Substitutions in a minibinder modelled against the ferric uptake regulation protein

The target was the ferric uptake regulation protein from Pseudomonadota, a member of a family of metal-sensing transcriptional regulators. The site combined a helical surface, bearing tyrosines and acidic side chains, with neighbouring strands. All structures were computed, and every verdict on binding came from a prediction about the interface, not from a measurement.

Target sequence: MSNSITISKVKDLCKQRELNFTASRSTIMSVLIRLKSPKTAYEILEEVHKKDLSAKPATIYRALDFLCTNGFAHRIETDNTYLACDGQENPHVAQFLICLKCKQAIEFHSHQATTEISKRAKKEGFKITEEILEAKGFCQNCR

Starting binder, 71 residues in four helices: SSEYLIRLFLETLENPEDARFAADFFLGAFVRDPELRRANGEAAREYLGRWERSGDARLRRNARRIRRILQ

Here is the predicted structure of the unmutated complex.
């Protein structure tokens, strides 16, 4: 099982890309790395509030948007949850298997799946602007 | 507490750019916490019509999901 990306790696990438890795962005990223399963923005706010009751929802949302846009976190479309990236180097589309009972998400990166979607889009003359591949079900422990 | 989170949430509804966040927040909270759903469902309904007519596809989709949960 691959590990989540580290704070040290995110800081290095932000420096390399000239991105502003603010204190609030670092705090949210640390929460995501610590969490074991994808969490909603509400749950992330609750985690932040354990140490900083003044944190506002807008701060959380803007940090999550920054982290997702820059490839450090993913938003899972199925249930509007967030998780840290698994540390893969290329920011291509992440794919997920989502357990409906325990809410664990298995991140994978299938080149073949991405290629098949691209091939069909090319055949149709379709321009892909966003690609989402999520499958719902039950993990080994919940089936 | 739930009242603190509700107050913080309401502060974000005045900014159109924060509407997507508000919808994400309601959806997550209402799925995971029935008490918050009971306490805040009526307030959320006041915004659903507006969000369902938004030009933002993500906001429209989440608003419809919230309406379904509140049935």
């Amino acid at each position: 099982m691959s590990n989540s990306i580290t704070i040290s790696k995110v800081k290095d990438l932000c420096k390399q890309r000239e991105l502003n890795f603010t204190a609030s962005r670092s705090t949210i990223m640390s929460v995501l790395i610590r969490l074991k399963s994808p969490k909603t923005a509400y749950e992330i706010l609750e985690e932040v509030h354990k140490k900083d009751l003044s944190a506002k929802p807008a701060t959380i949302y803007r940090a999550l948007d920054f982290l997702c846009t820059n490839g450090f976190a993913h938003r899972i479309e199925t249930d509007n949850t967030y998780l840290a990236c698994d540390g893969q180097e290329n920011p291509h589309v992440a794919q997920f298997l989502i357990c409906l009972k325990c809410k664990q998400a298995i991140e994978f990166h299938s080149h073949q799946a991405t290629t098949e979607i691209s091939k069909r889009a090319k055949k149709e003359g379709f321009k892909i602007t966003e690609e989402i591949l999520e499958a719902k079900g039950f993990c080994q422990n919940c089936r | 507490s739930s009242e603190y989170l509700i107050r913080l949430f309401l502060e974000t509804l005045e900014n159109p750019e924060d509407a997507r966040f508000a919808a994400d927040f309601f959806l997550g909270a209402f799925v995971r916490d029935p008490e918050l759903r009971r306490a805040n469902g009526e307030a959320a309904r006041e915004y659903l019509g507006r969000w369902e007519r938004s030009g933002d596809a993500r906001l429209r989709r989440n608003a419809r999901r919230i309406r379904r949960i509140l049935q």

In the starting model, binder helix 2 lay against target Ala41, Tyr42, Leu45 and Tyr61, while helix 4 met target Arg75, Glu77, Asn80 and Tyr82. Each variant was built from and compared with the parent, meaning the best design up to that point. All substitutions were in the binder.

The first variant was p.Arg20Leu + p.Gly28Thr, and the predicted call was worse. Both positions lay in helix 2, where Arg20 had made no steady contact and Gly28 had only grazed target Thr40. The variant could not be placed reliably on the target. A branched threonine may have crowded a spot that glycine left open, but its effect could not be separated from the loss of the arginine.

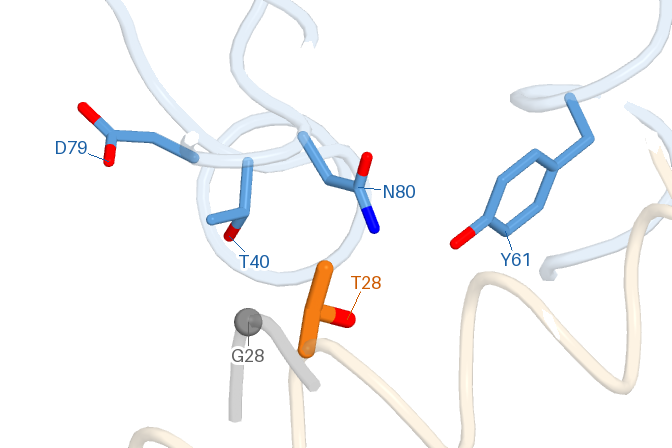
Binder p.Gly28Thr near target Thr40, Tyr61, Asp79 and Asn80, with the old side chain gray, the new one orange and target residues blue. Here and below, any dashes link polar atoms that lie close in one sampled model; the discussion ignores those that don't recur across predictions.

Modelled next was p.Leu8Trp + p.Arg61Gln + p.Arg65Tyr, which appeared to impair binding. Leu8 in helix 1 had rested against target Lys56. In helix 4, Arg61 had formed a salt bridge with target Glu77, despite lying near target Arg75, and Arg65 had hydrogen-bonded to the Glu77 backbone. No dependable pose emerged. Removing two positive charges beside an acidic residue was a plausible cause, as was the bulk of tryptophan.

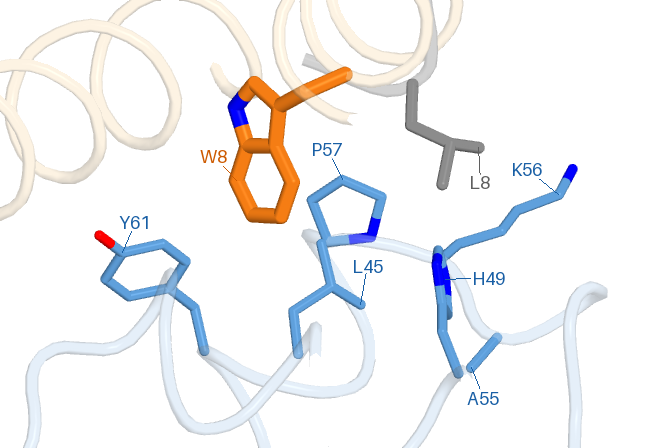
Binder p.Leu8Trp with target Leu45, His49, Lys56, Pro57 and Tyr61.

As far as predicted binding went, p.Tyr4Trp + p.Glu11Trp was detrimental. Neither Tyr4, in the N-terminal loop, nor Glu11, in helix 1, had touched the target consistently, yet the variant's placement became uncertain. The old contacts did not explain this.

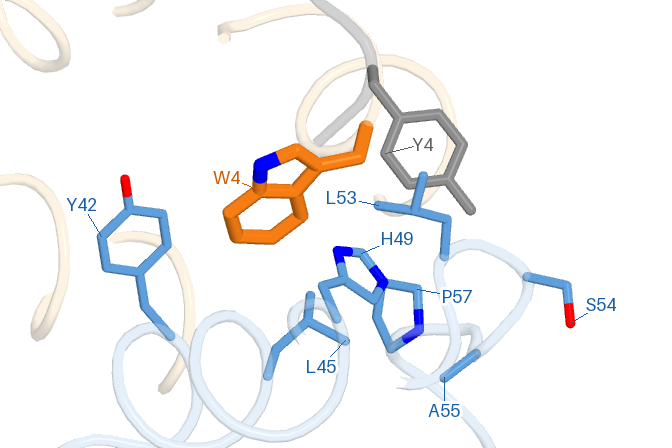
Binder p.Tyr4Trp, laid onto the parent's pose, near target Tyr42, Leu45, His49 and Pro57.

For p.Leu5Met + p.Phe25Leu, the computed call was no real difference. Methionine at position 5, in helix 1, leaned on target Tyr42 as leucine had. In helix 2, Leu25 kept the phenylalanine's contact with Tyr42 but exchanged target Leu45 for Ala41. Hydrophobic cover of the tyrosine ring was thus preserved, which may explain the tie. The parent was retained.

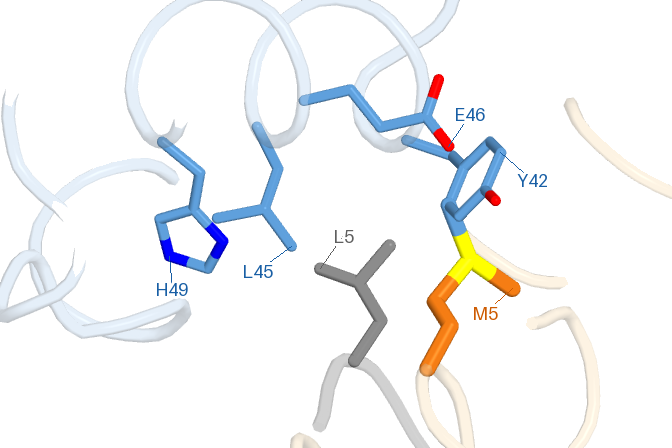
Binder p.Leu5Met with target Tyr42, Leu45, Glu46 and His49.

The model of p.Leu5Phe + p.Glu11Lys suggested that binding was essentially unaffected. Phe5 only brushed target Tyr42, where leucine had made fuller contact, and Lys11 just reached target Ala58. Binder Asp24 gained a backbone hydrogen bond to target Asn80. These small changes may have offset one another, and the starting design remained the parent.

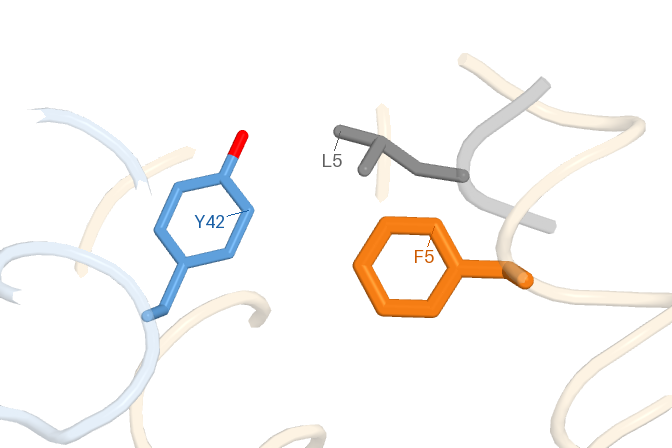
Binder p.Leu5Phe beside target Tyr42, with the old binder laid onto the new pose.

For expected binding, p.Leu5Met + p.Leu36Ile was beneficial. Met5 lost steady contact with target Tyr42, while Ile36 in helix 3 stayed against the ring as leucine had. The binder shifted, bringing its Tyr4 and Phe25 onto target Pro57 and its Arg32 onto Tyr42. The gain seemed to come from this broader packing, although neither substitution had been tested alone. Both were carried forward in the new parent.

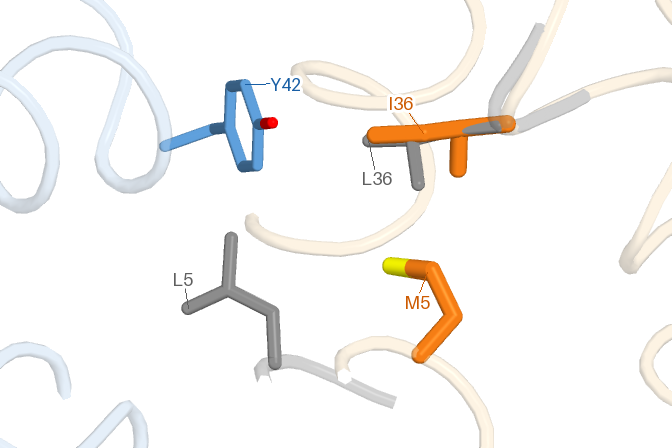
Binder p.Leu5Met + p.Leu36Ile around target Tyr42, with the old binder laid onto the new pose.

The single substitution p.Phe25Met drew a predicted call of worse. In this parent, the phenylalanine spanned target Ala41, Tyr42, Leu45 and Pro57, whereas methionine reached only the first two. The pose moved, and binder Asp24 lost its salt bridge to target Arg75. Binder Arg32 gave up its packing against target Tyr42 and Glu43, gaining polar contacts with the Pro38 backbone and Asp79. A flexible chain apparently filled this wider hydrophobic patch less well than a flat ring.

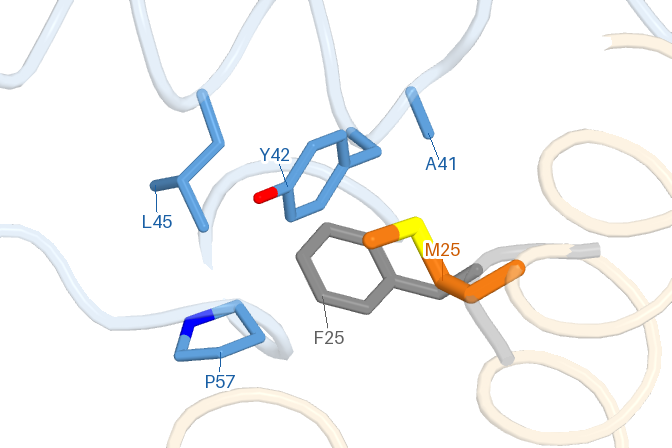
Binder p.Phe25Met with target Ala41, Tyr42, Leu45 and Pro57.

In the model, p.Glu11Arg + p.Asp18Asn + p.Arg58Asn appeared to weaken binding. Position 11 lost its faint contacts around target Pro57. Asp18 in helix 2 had touched target Tyr61 and paired with target Arg62, but neutral asparagine kept neither interaction. Arg58 in helix 4 had lain against target Arg75 and hydrogen-bonded to Tyr82, whereas the shorter Asn58 scarcely reached Arg75. The binder also shifted, losing the packing of its Tyr4 and Phe25 on Pro57. Any relief of repulsion between the two arginines was evidently too small to offset these losses.

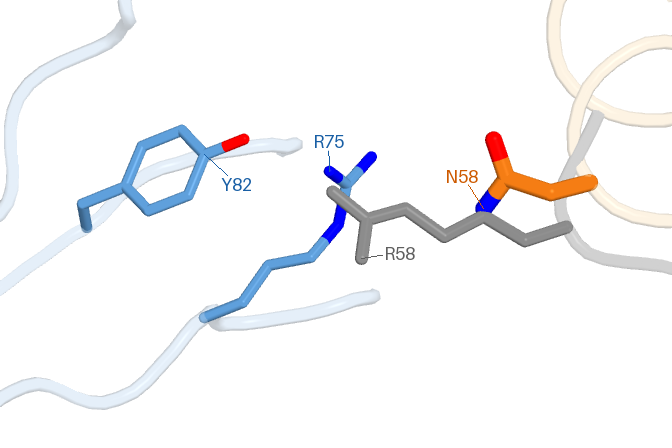
Binder p.Arg58Asn with target Arg75 and Tyr82.

Where predicted binding was concerned, p.Arg7His + p.Arg58Lys was unfavourable. Position 7 in helix 1 had no steady target contact before or after. Lys58 kept the positive charge but lost the contacts with target Arg75 and Tyr82, and in the shifted pose binder Asp18 left target Tyr61. Arginine's flat guanidinium group can stack and donate hydrogen bonds in ways that lysine cannot, which may have mattered, although the change at position 7 could not be excluded.

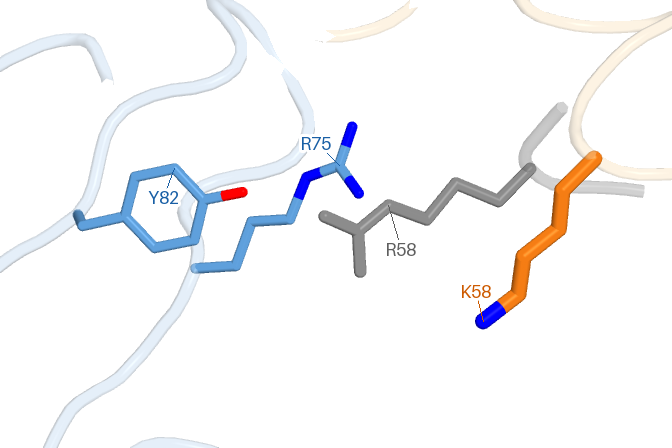
Binder p.Arg58Lys with target Arg75 and Tyr82.

Then came p.Asp24Glu, for which the computed call was far better. Aspartate in helix 2 had formed a salt bridge with target Arg75 and hydrogen bonds with Asn80 and Tyr82. Glutamate kept the salt bridge and the Tyr82 bond, and now packed against both Asn80 and Tyr82. As the pose adjusted, binder Arg58 paired with target Glu77, binder Arg61 bonded to the Glu77 backbone, and binder Phe21 reached target Pro57, although a few other packing contacts were lost. One extra methylene seemingly let the acid hold its partners while helix 4 settled more favourably. This variant became the parent.

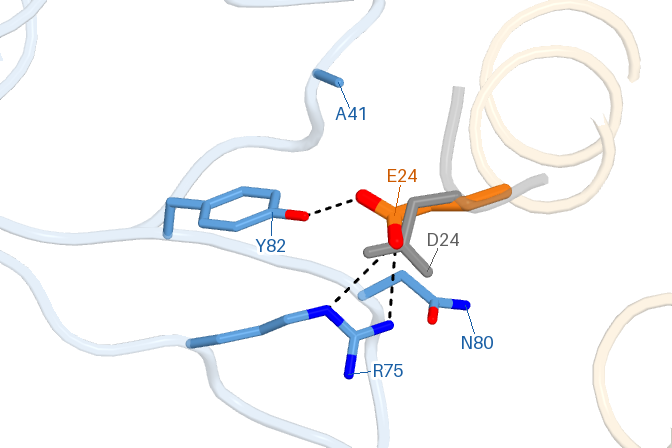
Binder p.Asp24Glu with target Ala41, Arg75, Asn80 and Tyr82.

The next case modelled was p.Tyr4Ser + p.Phe21Gln + p.Arg32Lys, and it appeared to enhance binding. Position 4 made no steady contact as either residue. In helix 2, Gln21 gave up the phenylalanine's contacts with target Ala41 and Pro57 but stayed against target Tyr61 and hydrogen-bonded to it through the binder backbone. Binder Glu24 and the Phe25 backbone also gained hydrogen bonds to Tyr61. At the end of the same helix, Lys32 preserved the salt bridges to target Glu43 and Glu46 and the contact with Tyr42. The closer engagement of Tyr61 was a likely source of the gain, but no single substitution could be credited. All three entered the parent.

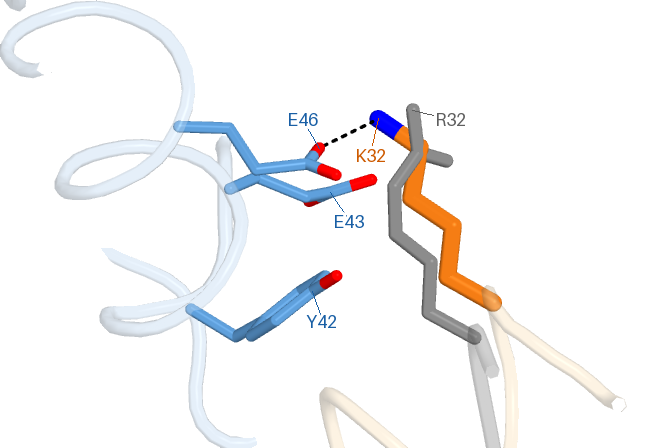
Binder p.Arg32Lys with target Tyr42, Glu43 and Glu46.

As for computed binding, p.Phe9Leu + p.Phe25Trp + p.Arg58Lys was severely detrimental. Phe9 in helix 1 had covered target Pro57 and Tyr61, Phe25 had filled the adjoining hydrophobic patch, and Arg58 had paired with target Glu77. The variant had no credible placement. Leucine may have been too small, tryptophan too large or lysine a poor stand-in, and these possibilities could not be told apart.

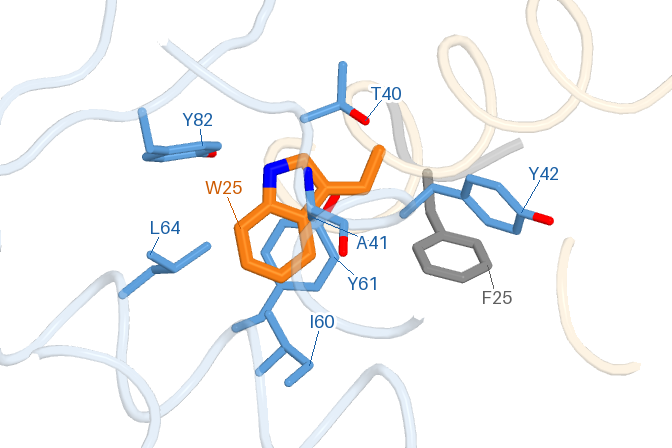
Binder p.Phe25Trp, laid onto the parent's pose, among target Ala41, Tyr42, Ile60, Tyr61 and Leu64.

For p.Phe25Leu + p.Glu42Ala, the predicted call was worse. Binder position 42, in helix 3, had no steady target contact in either form. Leu25 still touched target Tyr42 and Pro57 but lost Ala41, Leu45 and Tyr61. Binder Met5 regained Tyr42, while binder Asp33 lost its hydrogen bond to that residue. Leucine had been tolerated alongside p.Leu5Met in the starting design, but phenylalanine had since acquired more partners, so there was probably more to lose.

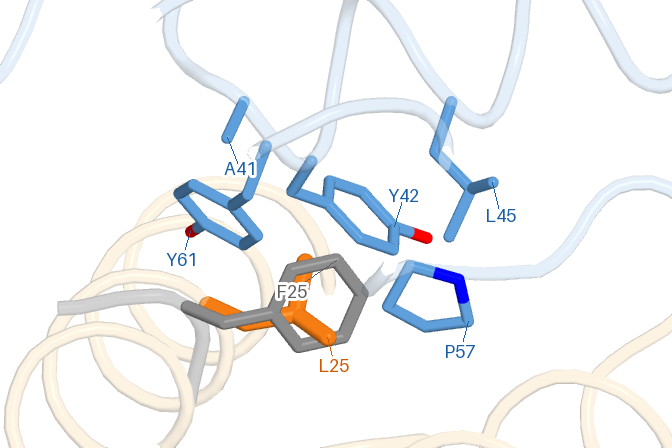
Binder p.Phe25Leu with target Ala41, Tyr42, Leu45, Pro57 and Tyr61.

When p.Ser2Ile + p.Phe25Leu was modelled, it appeared to impair binding greatly. Ser2, in the N-terminal loop, had made no steady contact, and the broadly engaged Phe25 ring was again removed. This time the binder found no reliable pose. The contacts did not explain why the penalty was so much larger than in the preceding variant.

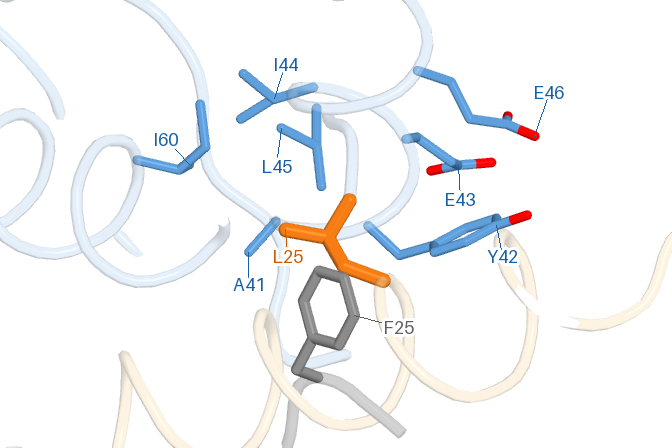
Binder p.Phe25Leu, laid onto the parent's pose, near target Ala41, Tyr42, Leu45 and Ile60.

In terms of expected binding, p.Phe9Val + p.Asn62Lys was strongly detrimental. Phe9 had lain on target Pro57 and Tyr61, and Asn62 in helix 4 had hydrogen-bonded to target Asn80. The variant's position could not be established. Valine has much less reach than phenylalanine, and lysine lacks asparagine's compact amide, so either substitution could have been responsible.

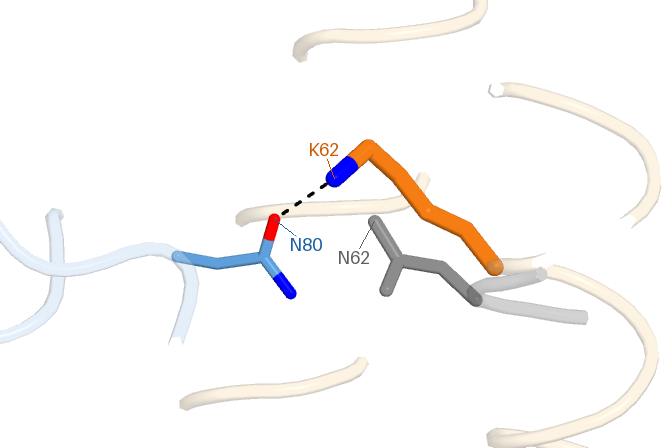
Binder p.Asn62Lys beside target Asn80.

The computed call on p.Lys32Glu + p.Arg61Gln was far worse. Lys32 had bridged target Glu43 and Glu46, and Arg61 had touched target Thr78 and bonded to the backbone of Glu77 and Thr78. No trustworthy pose was obtained. Placing an acid beside two glutamates would be expected to turn attraction into repulsion, although the shorter, neutral Gln61 may also have contributed.

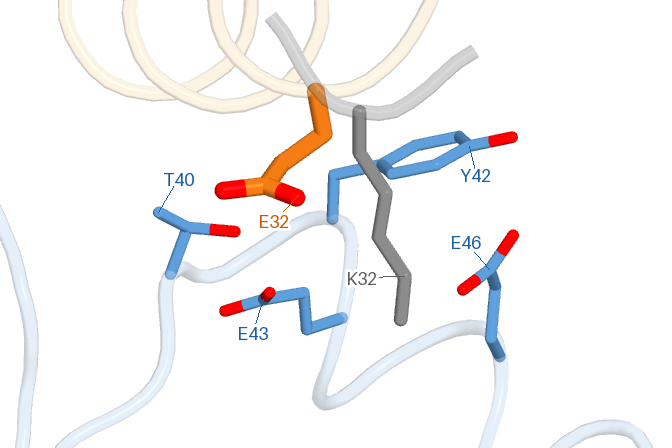
Binder p.Lys32Glu with target Thr40, Tyr42, Glu43 and Glu46.

The best design overall carried p.Tyr4Ser + p.Leu5Met + p.Phe21Gln + p.Asp24Glu + p.Arg32Lys + p.Leu36Ile. It was predicted to bind far better than the starting design, and its interface was modelled with confidence.

Final binder sequence: SSESMIRLFLETLENPEDARQAAEFFLGAFVKDPEIRRANGEAAREYLGRWERSGDARLRRNARRIRRILQ

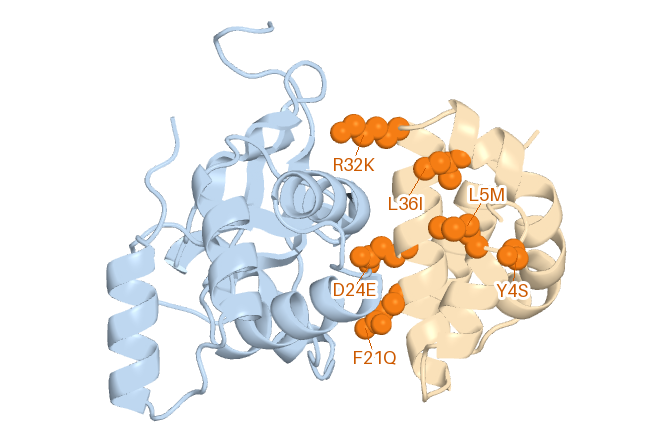
The final complex, with the target pale blue, the binder pale orange and side chains that differ from the start as orange spheres.

The predictions favoured an interface centred on binder helix 2. Position 25 was best served by phenylalanine, spanning target Ala41, Tyr42, Leu45, Pro57 and Tyr61. Position 24 favoured glutamate over aspartate, reaching target Arg75, Tyr61, Asn80 and Tyr82, and this was the only gain traced to a single substitution. Position 32 suited a positive side chain, lysine or arginine, facing target Glu43 and Glu46, while position 21 accepted glutamine against target Tyr61.

Support came from binder Phe9 on target Pro57 and Tyr61, and from binder Ala29 and Ile36 on target Tyr42. Along helix 4, the models favoured keeping arginines at 58, 61 and 65 for target Glu77 and the adjoining backbone, and asparagine at 62 for target Asn80. The predictions argued against replacing Phe25 once it was fully engaged. More tentatively, because these changes were only tried in combination, they also argued against shrinking Phe9, replacing the helix 4 contacts, putting an acid at 32, enlarging Gly28 or adding tryptophans near the N-terminus.